Mutations in a nanobody against a nuclear transport factor 2 family protein

The target was a nuclear transport factor 2 family protein from Sphingomonadaceae.

Target sequence: MSIEDNKRMALELLQASAVHDGEKFDALLHPEATYWVIGKPHLFSYGGEQTREQIVAYMSSPSIFPGGVESTIGDITAEDDRVAVEVETKGTLPDGRVYTNVYHYLMKFRDGKIIRVKEYLDTQSAAEFFSK

Starting nanobody sequence: QVQLQESGGGLVQAGGSLRLSCAASGSIFGLYLTGWYRQAPGKQRELLASIFNDGYAYYADSVKDRFTISRDNAKNTVYLQINSLKPEDTAVYYCNSLVETEGGRFRFYWGQGTQVTVSS

The two are predicted to dock like this:
């Protein structure tokens, strides 16, 4: 696949993630894909390695943010089999509380699919929001 | 400020066709990646097709022989032609677009949805 194809797939994954479109999310992943979130689990419960099954199940279930999250895409950098995307995210809970964060995604591609995702974010902001 | 509006839904008999439109308004420079989704009552929202501003398109296997996505960049509008409609295509159809706005920012927006009802 070309660098442009990789960029397109990265944006498609982010679109699917934002709205919890689990079927599309699953279809973009390589069968052997892995997904990692920055953070030590004892400090940030969402941090660490996720199995393919875990992350697909998560994306296949309803988001706690009704209708998904709002995402603003920043810079996109791509080279060889990798794409990096900067993202700002905003989600509003049913009770009106608003979550905001900034993300950096590094995605690796193999055989026309996403084989690895590394998700980086402000773990302190997330941990404080979700501890309530 | 930025709004996406779906139109073109309605009641149609099985075997019929509809052309859905997703038009953007507000201070925008263009639609970069637009997807059409549908959601039937009690079901999850599913992606049907998507299209980039350069015309590169994707289709879900379930609809690839019956649906066609297209775009008119001058009108900031994306279309979904839905042919050979069946009662199981009954749903609210939504568009979601990664929109380029002022300042070179790209943000995802949802439309409000348009109802498609297919009768036997």
């Amino acid at each position: 696949m070309s660098i442009e194809d990789n960029k397109r797939m990265a944006l498609e994954l982010l679109q699917a993630s934002a709205v919890h479109d689990g079927e599309k999310f699953d279809a973009l992943l390589h069968p052997e894909a892995t997904y990692w979130v920055i953070g030590k689990p004892h400090l940030f419960s969402y941090g660490g390695e996720q199995t393919r099954e875990q992350i697909v199940a998560y994306m296949s279930s309803p988001s706690i943010f009704p209708g998904g999250v709002e995402s603003t895409i920043g810079d996109i950098t791509a080279e060889d089999d990798r794409v990096a995307v900067e993202v700002e995210t905003k989600g509003t809970l049913p009770d009106g509380r608003v979550y905001t964060n900034v993300y950096h995604y590094l995605m690796k591609f193999r055989d026309g699919k996403i084989i690895r995702v590394k998700e980086y974010l402000d773990t302190q902001s997330a941990a404080e929001f979700f501890s309530k | 400020q930025v709004q996406l509006q779906e139109s073109g839904g309605g009641l149609v008999q099985a075997g019929g066709s509809l052309r859905l439109s997703c038009a953007a308004s507000g201070s925008i420079f263009g639609l970069y990646l637009t997807g059409w989704y549908r959601q039937a009552p009690g079901k999850q929202r599913e992606l049907l097709a998507s299209i980039f501003n350069d015309g590169y398109a994707y289709y879900a296997d379930s609809v690839k022989d019956r649906f066609t996505i297209s775009r008119d960049n001058a009108k900031n509008t994306v279309y979904l032609q839905i042919n050979s409609l069946k009662p199981e295509d009954t749903a609210v159809y939504y568009c979601n677009s990664l929109v380029e706005t002022e300042g070179g920012r790209f943000r995802f927006y949802w439309g409000q949805g348009t109802q498609v009802t297919v009768s036997s």

All structures and effects on binding described here were computed, and none was measured in an experiment.

The first variant carried N53D in the nanobody's CDR2 (numbering is sequential along each chain), and the modelled interface deteriorated sharply. N53 had made no steady contact with the target, yet with aspartate there the nanobody could no longer be placed reliably. A new negative charge beside the binder's D54, which formed a salt bridge with target R8, may have disturbed the loop, but the contacts did not establish a cause.

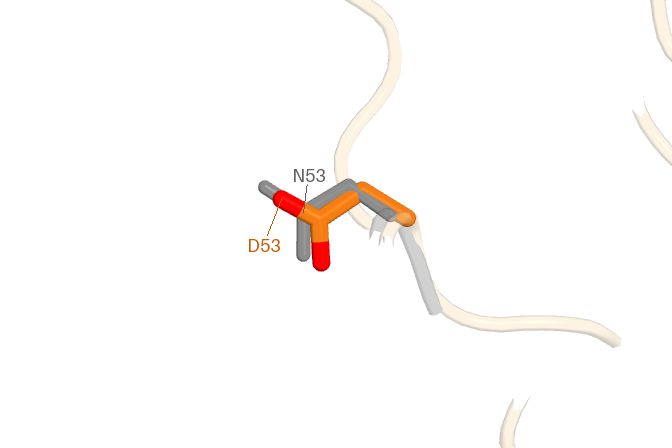
The N53D site, with no target residue near enough to draw; close-ups show the old side chain in gray, the new one in orange and target residues in blue. Dashes in these pictures mark polar contacts in a single prediction; the text follows the consensus of the predictions, so the two can differ.

Y56R, also in CDR2, brought a large deterioration relative to the starting design. The tyrosine had rested against target R8, and its replacement left no trustworthy binding arrangement. An aromatic ring is a good partner for an arginine, whereas another arginine would probably repel it.

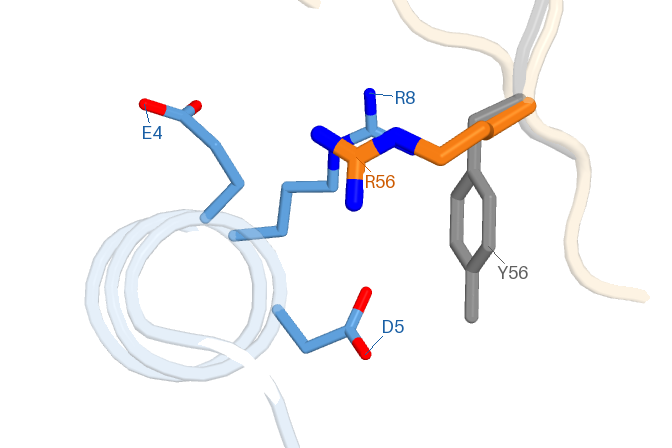
Y56R laid onto the earlier design's pose, with target E4, D5 and R8.

With F29R in CDR1, the modelled interface improved. Neither the phenylalanine nor the arginine touched the target consistently, so direct contacts did not explain the gain from exchanging a hydrophobic ring for a charged side chain. This variant became the running best.

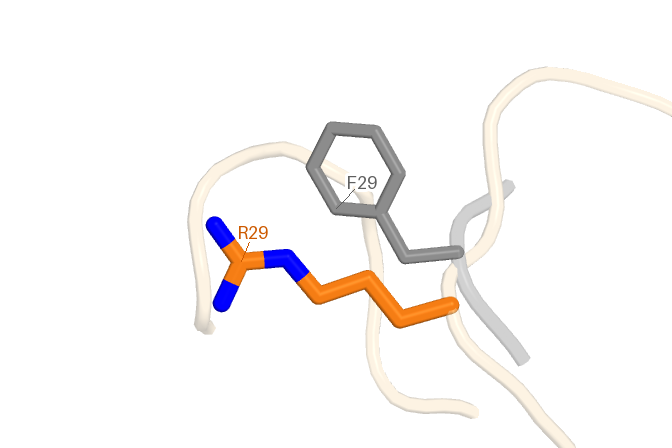
The F29R site, with no target residue close enough to be shown.

The next variant added F108Q in CDR3, and the modelled interface deteriorated severely. F108 had lain against target Q15, S71 and I73 while its backbone hydrogen-bonded to that of S71. With glutamine, the nanobody's placement became uncertain. The ring spanned a helix and a strand of the target, a job for which a flexible polar side chain was presumably ill suited.

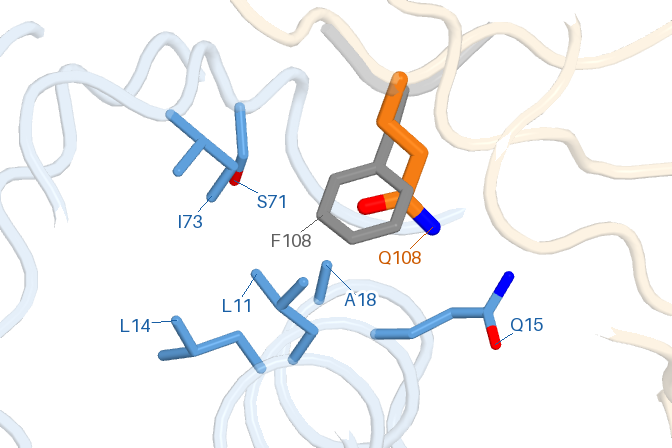
F108Q superimposed on the earlier design's pose, among target L11, L14, Q15, A18, S71 and I73.

A steep deterioration followed L98H, elsewhere in CDR3. In the running best, L98 made a hydrophobic contact with L11 on the target helix, and the histidine variant yielded no dependable model of the complex. A flat, polar imidazole was probably a poor match for this aliphatic surface.

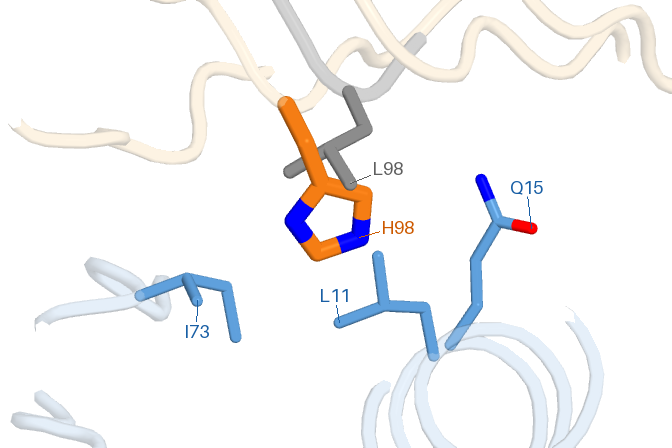
L98H beside target L11, Q15 and I73.

F106R, in the same loop, improved the modelled interface greatly. F106 had packed against target I73 and shared a backbone hydrogen bond with it. Arginine kept both interactions and added a hydrogen bond to the backbone of target G74, suggesting that its long stem could stand in for the ring while its polar end reached farther along the strand. Elsewhere, binder F52 gained contact with target L11 and binder N96 gained a backbone hydrogen bond to target Q15, although binder F108 stopped packing against target S71. The running best now held F29R and F106R.

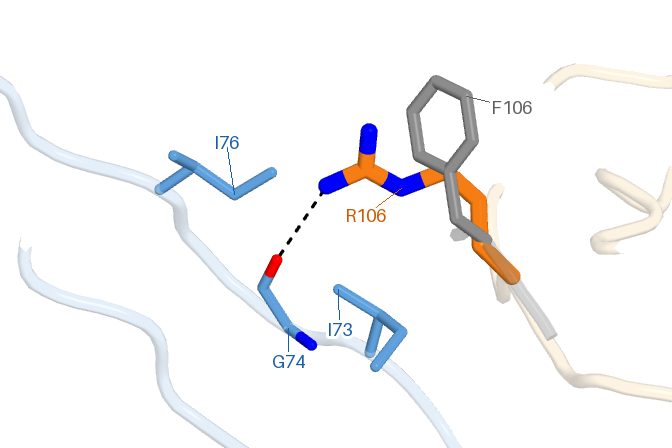
F106R alongside target I73, G74 and I76.

Reversing a CDR3 charge with E102R left the modelled interface essentially unchanged. Neither side chain had a lasting partner on the target, which may be why the sign of the charge mattered so little. The mutation was not carried forward.

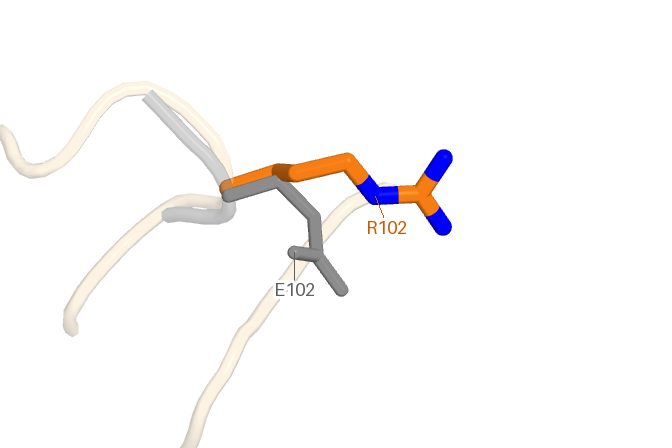
The E102R site, where no target residue lies within drawing range.

Y58D in CDR2 also made little difference. The tyrosine had leaned on target K24, and the aspartate formed a salt bridge with the same residue. Lysine offers both a hydrocarbon stem and a charged tip, and one way of engaging it was apparently worth about as much as the other. The running best kept Y58.

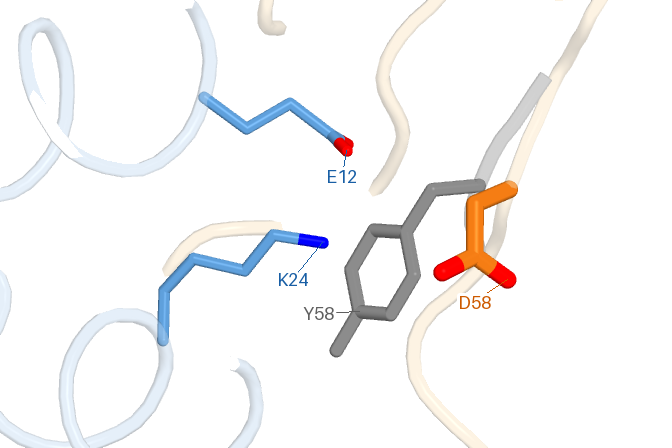
Y58D with target E12 and K24.

When CDR3 received L98Y, the modelled interface deteriorated markedly. The leucine had been in contact with target L11 and I73, but the tyrosine found no stable partner, and the nanobody adopted a different pose. Taken with L98H, this suggested that the space between the target's helix and strand suited a branched aliphatic group better than a rigid ring with polar atoms.

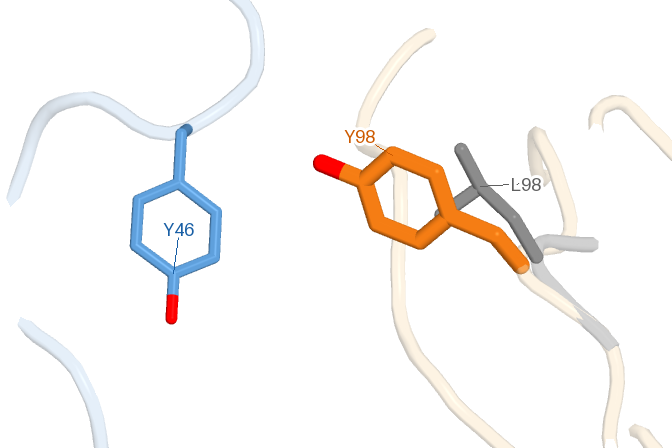
L98Y with the old binder laid onto the new pose, showing target Y46.

F52Y added a hydroxyl to a CDR2 ring, and the result was a large deterioration. F52 had covered target R8, L11 and E12. Tyrosine stayed against R8 and hydrogen-bonded to its backbone and to E12, but gave up L11. Binder L33 also lost contact with target L11 and Q15, and binder N96 lost its backbone hydrogen bond to Q15. The new polar bonds seemed to come at the expense of a close fit along the helix.

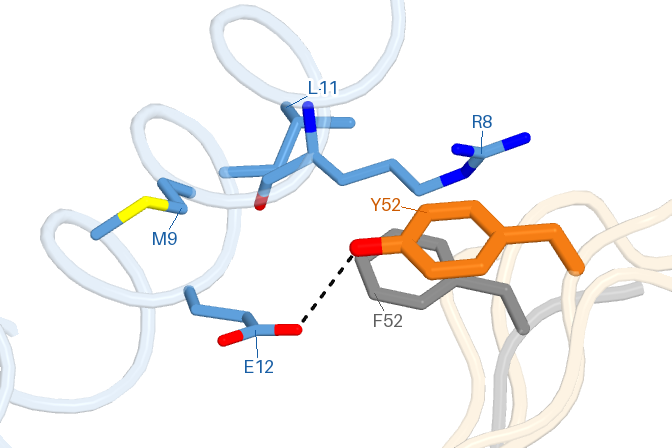
F52Y against target R8, M9, L11 and E12.

The modelled interface deteriorated heavily with N96L, at the base of CDR3. The asparagine had held target Q15 through hydrogen bonds, including a backbone interaction, whereas leucine merely rested against it. The two side chains are similar in size, so the likely cost was leaving the target's amide without its polar partner.

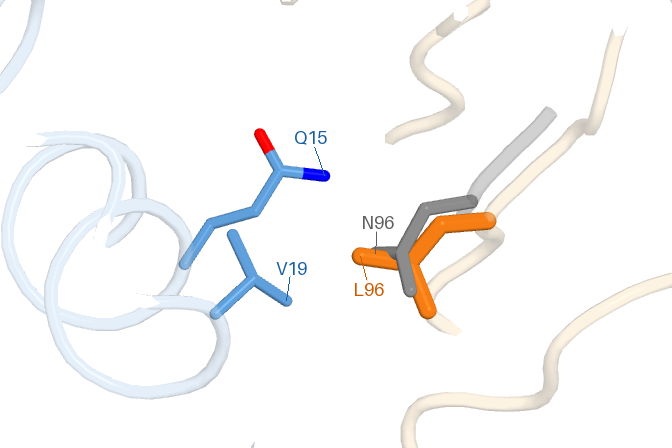
N96L near target Q15 and V19.

Enlarging the CDR2 ring through F52W caused a pronounced deterioration as well. Tryptophan still lay against target R8 and L11, and it hydrogen-bonded to E12 instead of packing there. Binder Q44 picked up target P62, but binder L33 parted from target L11, binder L98 parted from target I73, and the backbone hydrogen bond between binder N96 and target Q15 disappeared. As with tyrosine, a larger ring bonding to E12 appeared to unsettle its neighbours.

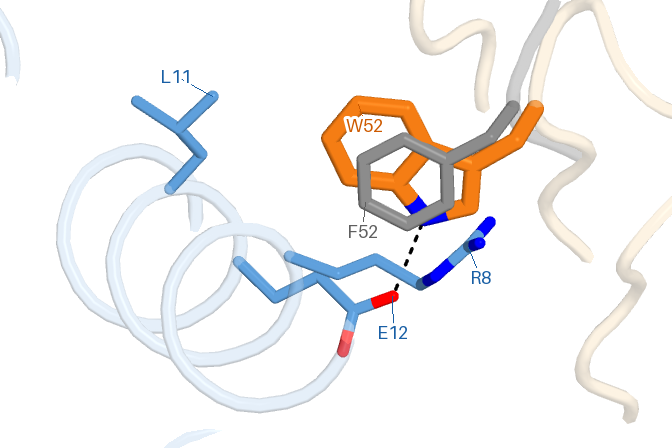
F52W facing target R8, L11 and E12.

After L33I in CDR1, the modelled interface stayed about level. Leucine had touched target L11, E12 and Q15, and isoleucine retained E12 and Q15 while losing L11. A hydrophobic side chain of the same volume seemed sufficient despite its different branching. The running best retained leucine.

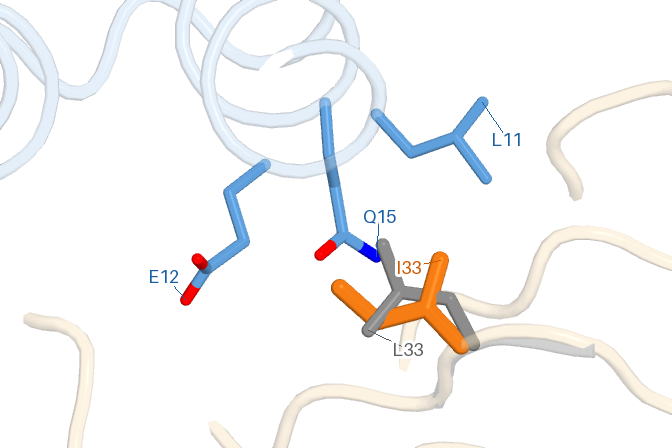
L33I next to target L11, E12 and Q15.

At the adjacent CDR1 position, Y32E improved the modelled interface. Y32 had contacted target L11 in the starting design but had no regular partner in the running best, and the glutamate only grazed L11. So slight a contact between an acidic side chain and a leucine did not account for the gain. Y32E joined F29R and F106R in the running best.

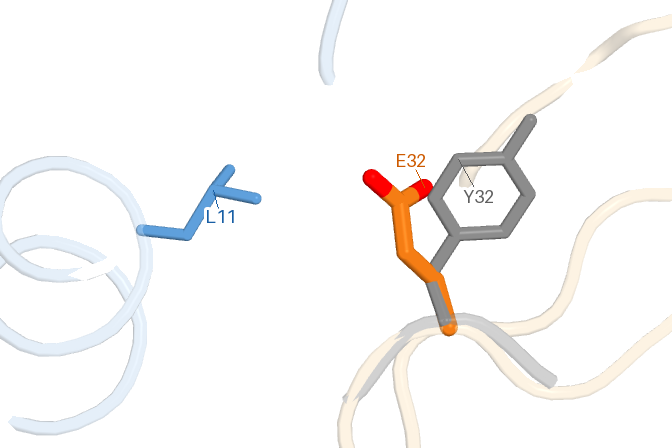
Y32E shown with target L11.

R106W put an aromatic residue back at this CDR3 position, and the modelled interface deteriorated substantially. Tryptophan preserved the packing and backbone pairing with target I73 and reached target I76, but the hydrogen bond to the backbone of target G74 was gone. Binder R107 also lost its packing and salt bridge with target E70, and binder R45 lost a hydrogen bond to the backbone of target V19. With phenylalanine and tryptophan both faring far worse than arginine, this stretch of strand appeared to favor a flexible hydrogen-bond donor over more hydrophobic surface.

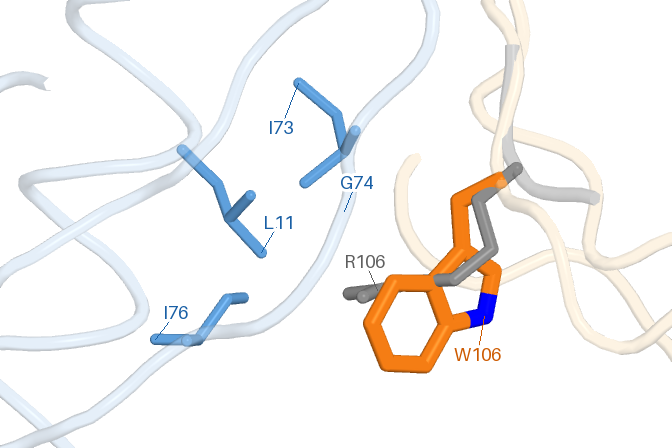
R106W with target L11, I73, G74 and I76.

Y56N in CDR2 produced no appreciable change. Asparagine sat against target R8 as tyrosine had, so the ring itself seemed dispensable. That made positive charge or side-chain length a likelier explanation for the Y56R result than loss of aromaticity. The mutation was not kept.

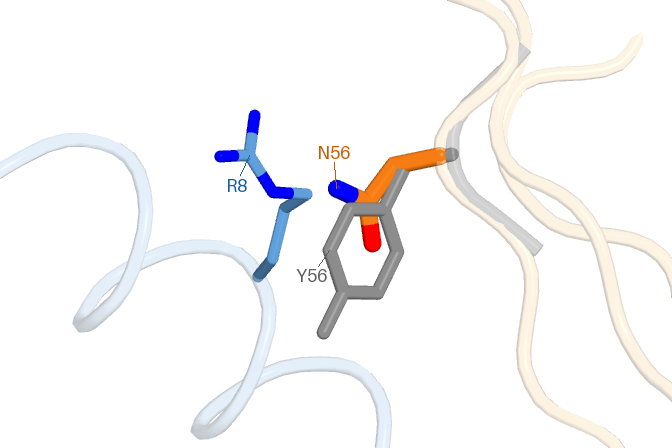
Y56N beside target R8.

The best design overall combined F29R, Y32E and F106R. Its interface was predicted with confidence and was greatly improved over that of the starting nanobody.

Final nanobody sequence: QVQLQESGGGLVQAGGSLRLSCAASGSIRGLELTGWYRQAPGKQRELLASIFNDGYAYYADSVKDRFTISRDNAKNTVYLQINSLKPEDTAVYYCNSLVETEGGRRRFYWGQGTQVTVSS

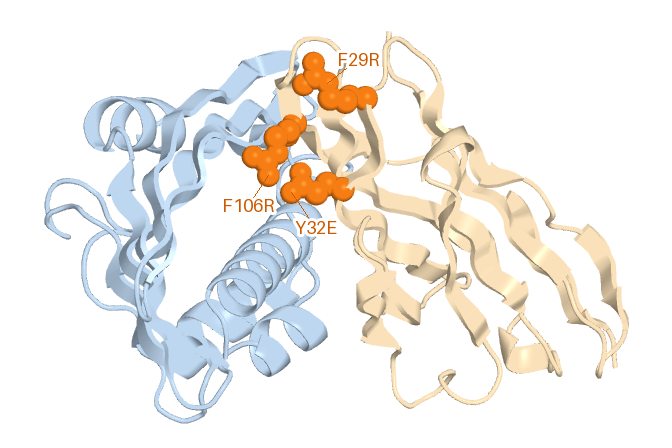
The whole final complex, with the target in pale blue, the binder in pale orange and the side chains changed by F29R, Y32E and F106R as orange spheres.

The predictions favored a binder that engaged both the target helix from R8 to V19 and the strand from E70 to G74. On the strand, binder R106 and F108 paired backbones with target I73 and S71, and binder R107 engaged target E70 and T72. Arginine was the preferred residue tried at binder position 106, where it reached the backbone of target G74. Between strand and helix, the models favored the binder's hydrophobic L98 and F108. Along the helix, they favored phenylalanine at binder position 52, leucine or isoleucine at 33, and a hydrogen-bonding asparagine at 96 opposite target Q15. Binder D54 paired with target R8, and framework residues Y37, R45 and W110 met target V19, although none of these was varied.

The models were more tolerant at the margins, accepting tyrosine or asparagine at binder position 56, tyrosine or aspartate at 58, and either charge at 102. They also preferred R29 and E32 in CDR1, for reasons the contacts left open. The binder changes they disfavored were arginine at 56 facing target R8, aspartate at 53, polar replacements at 98 or 108, leucine at 96, aromatics at 106 and larger rings at 52, where new hydrogen bonds came with lost packing nearby.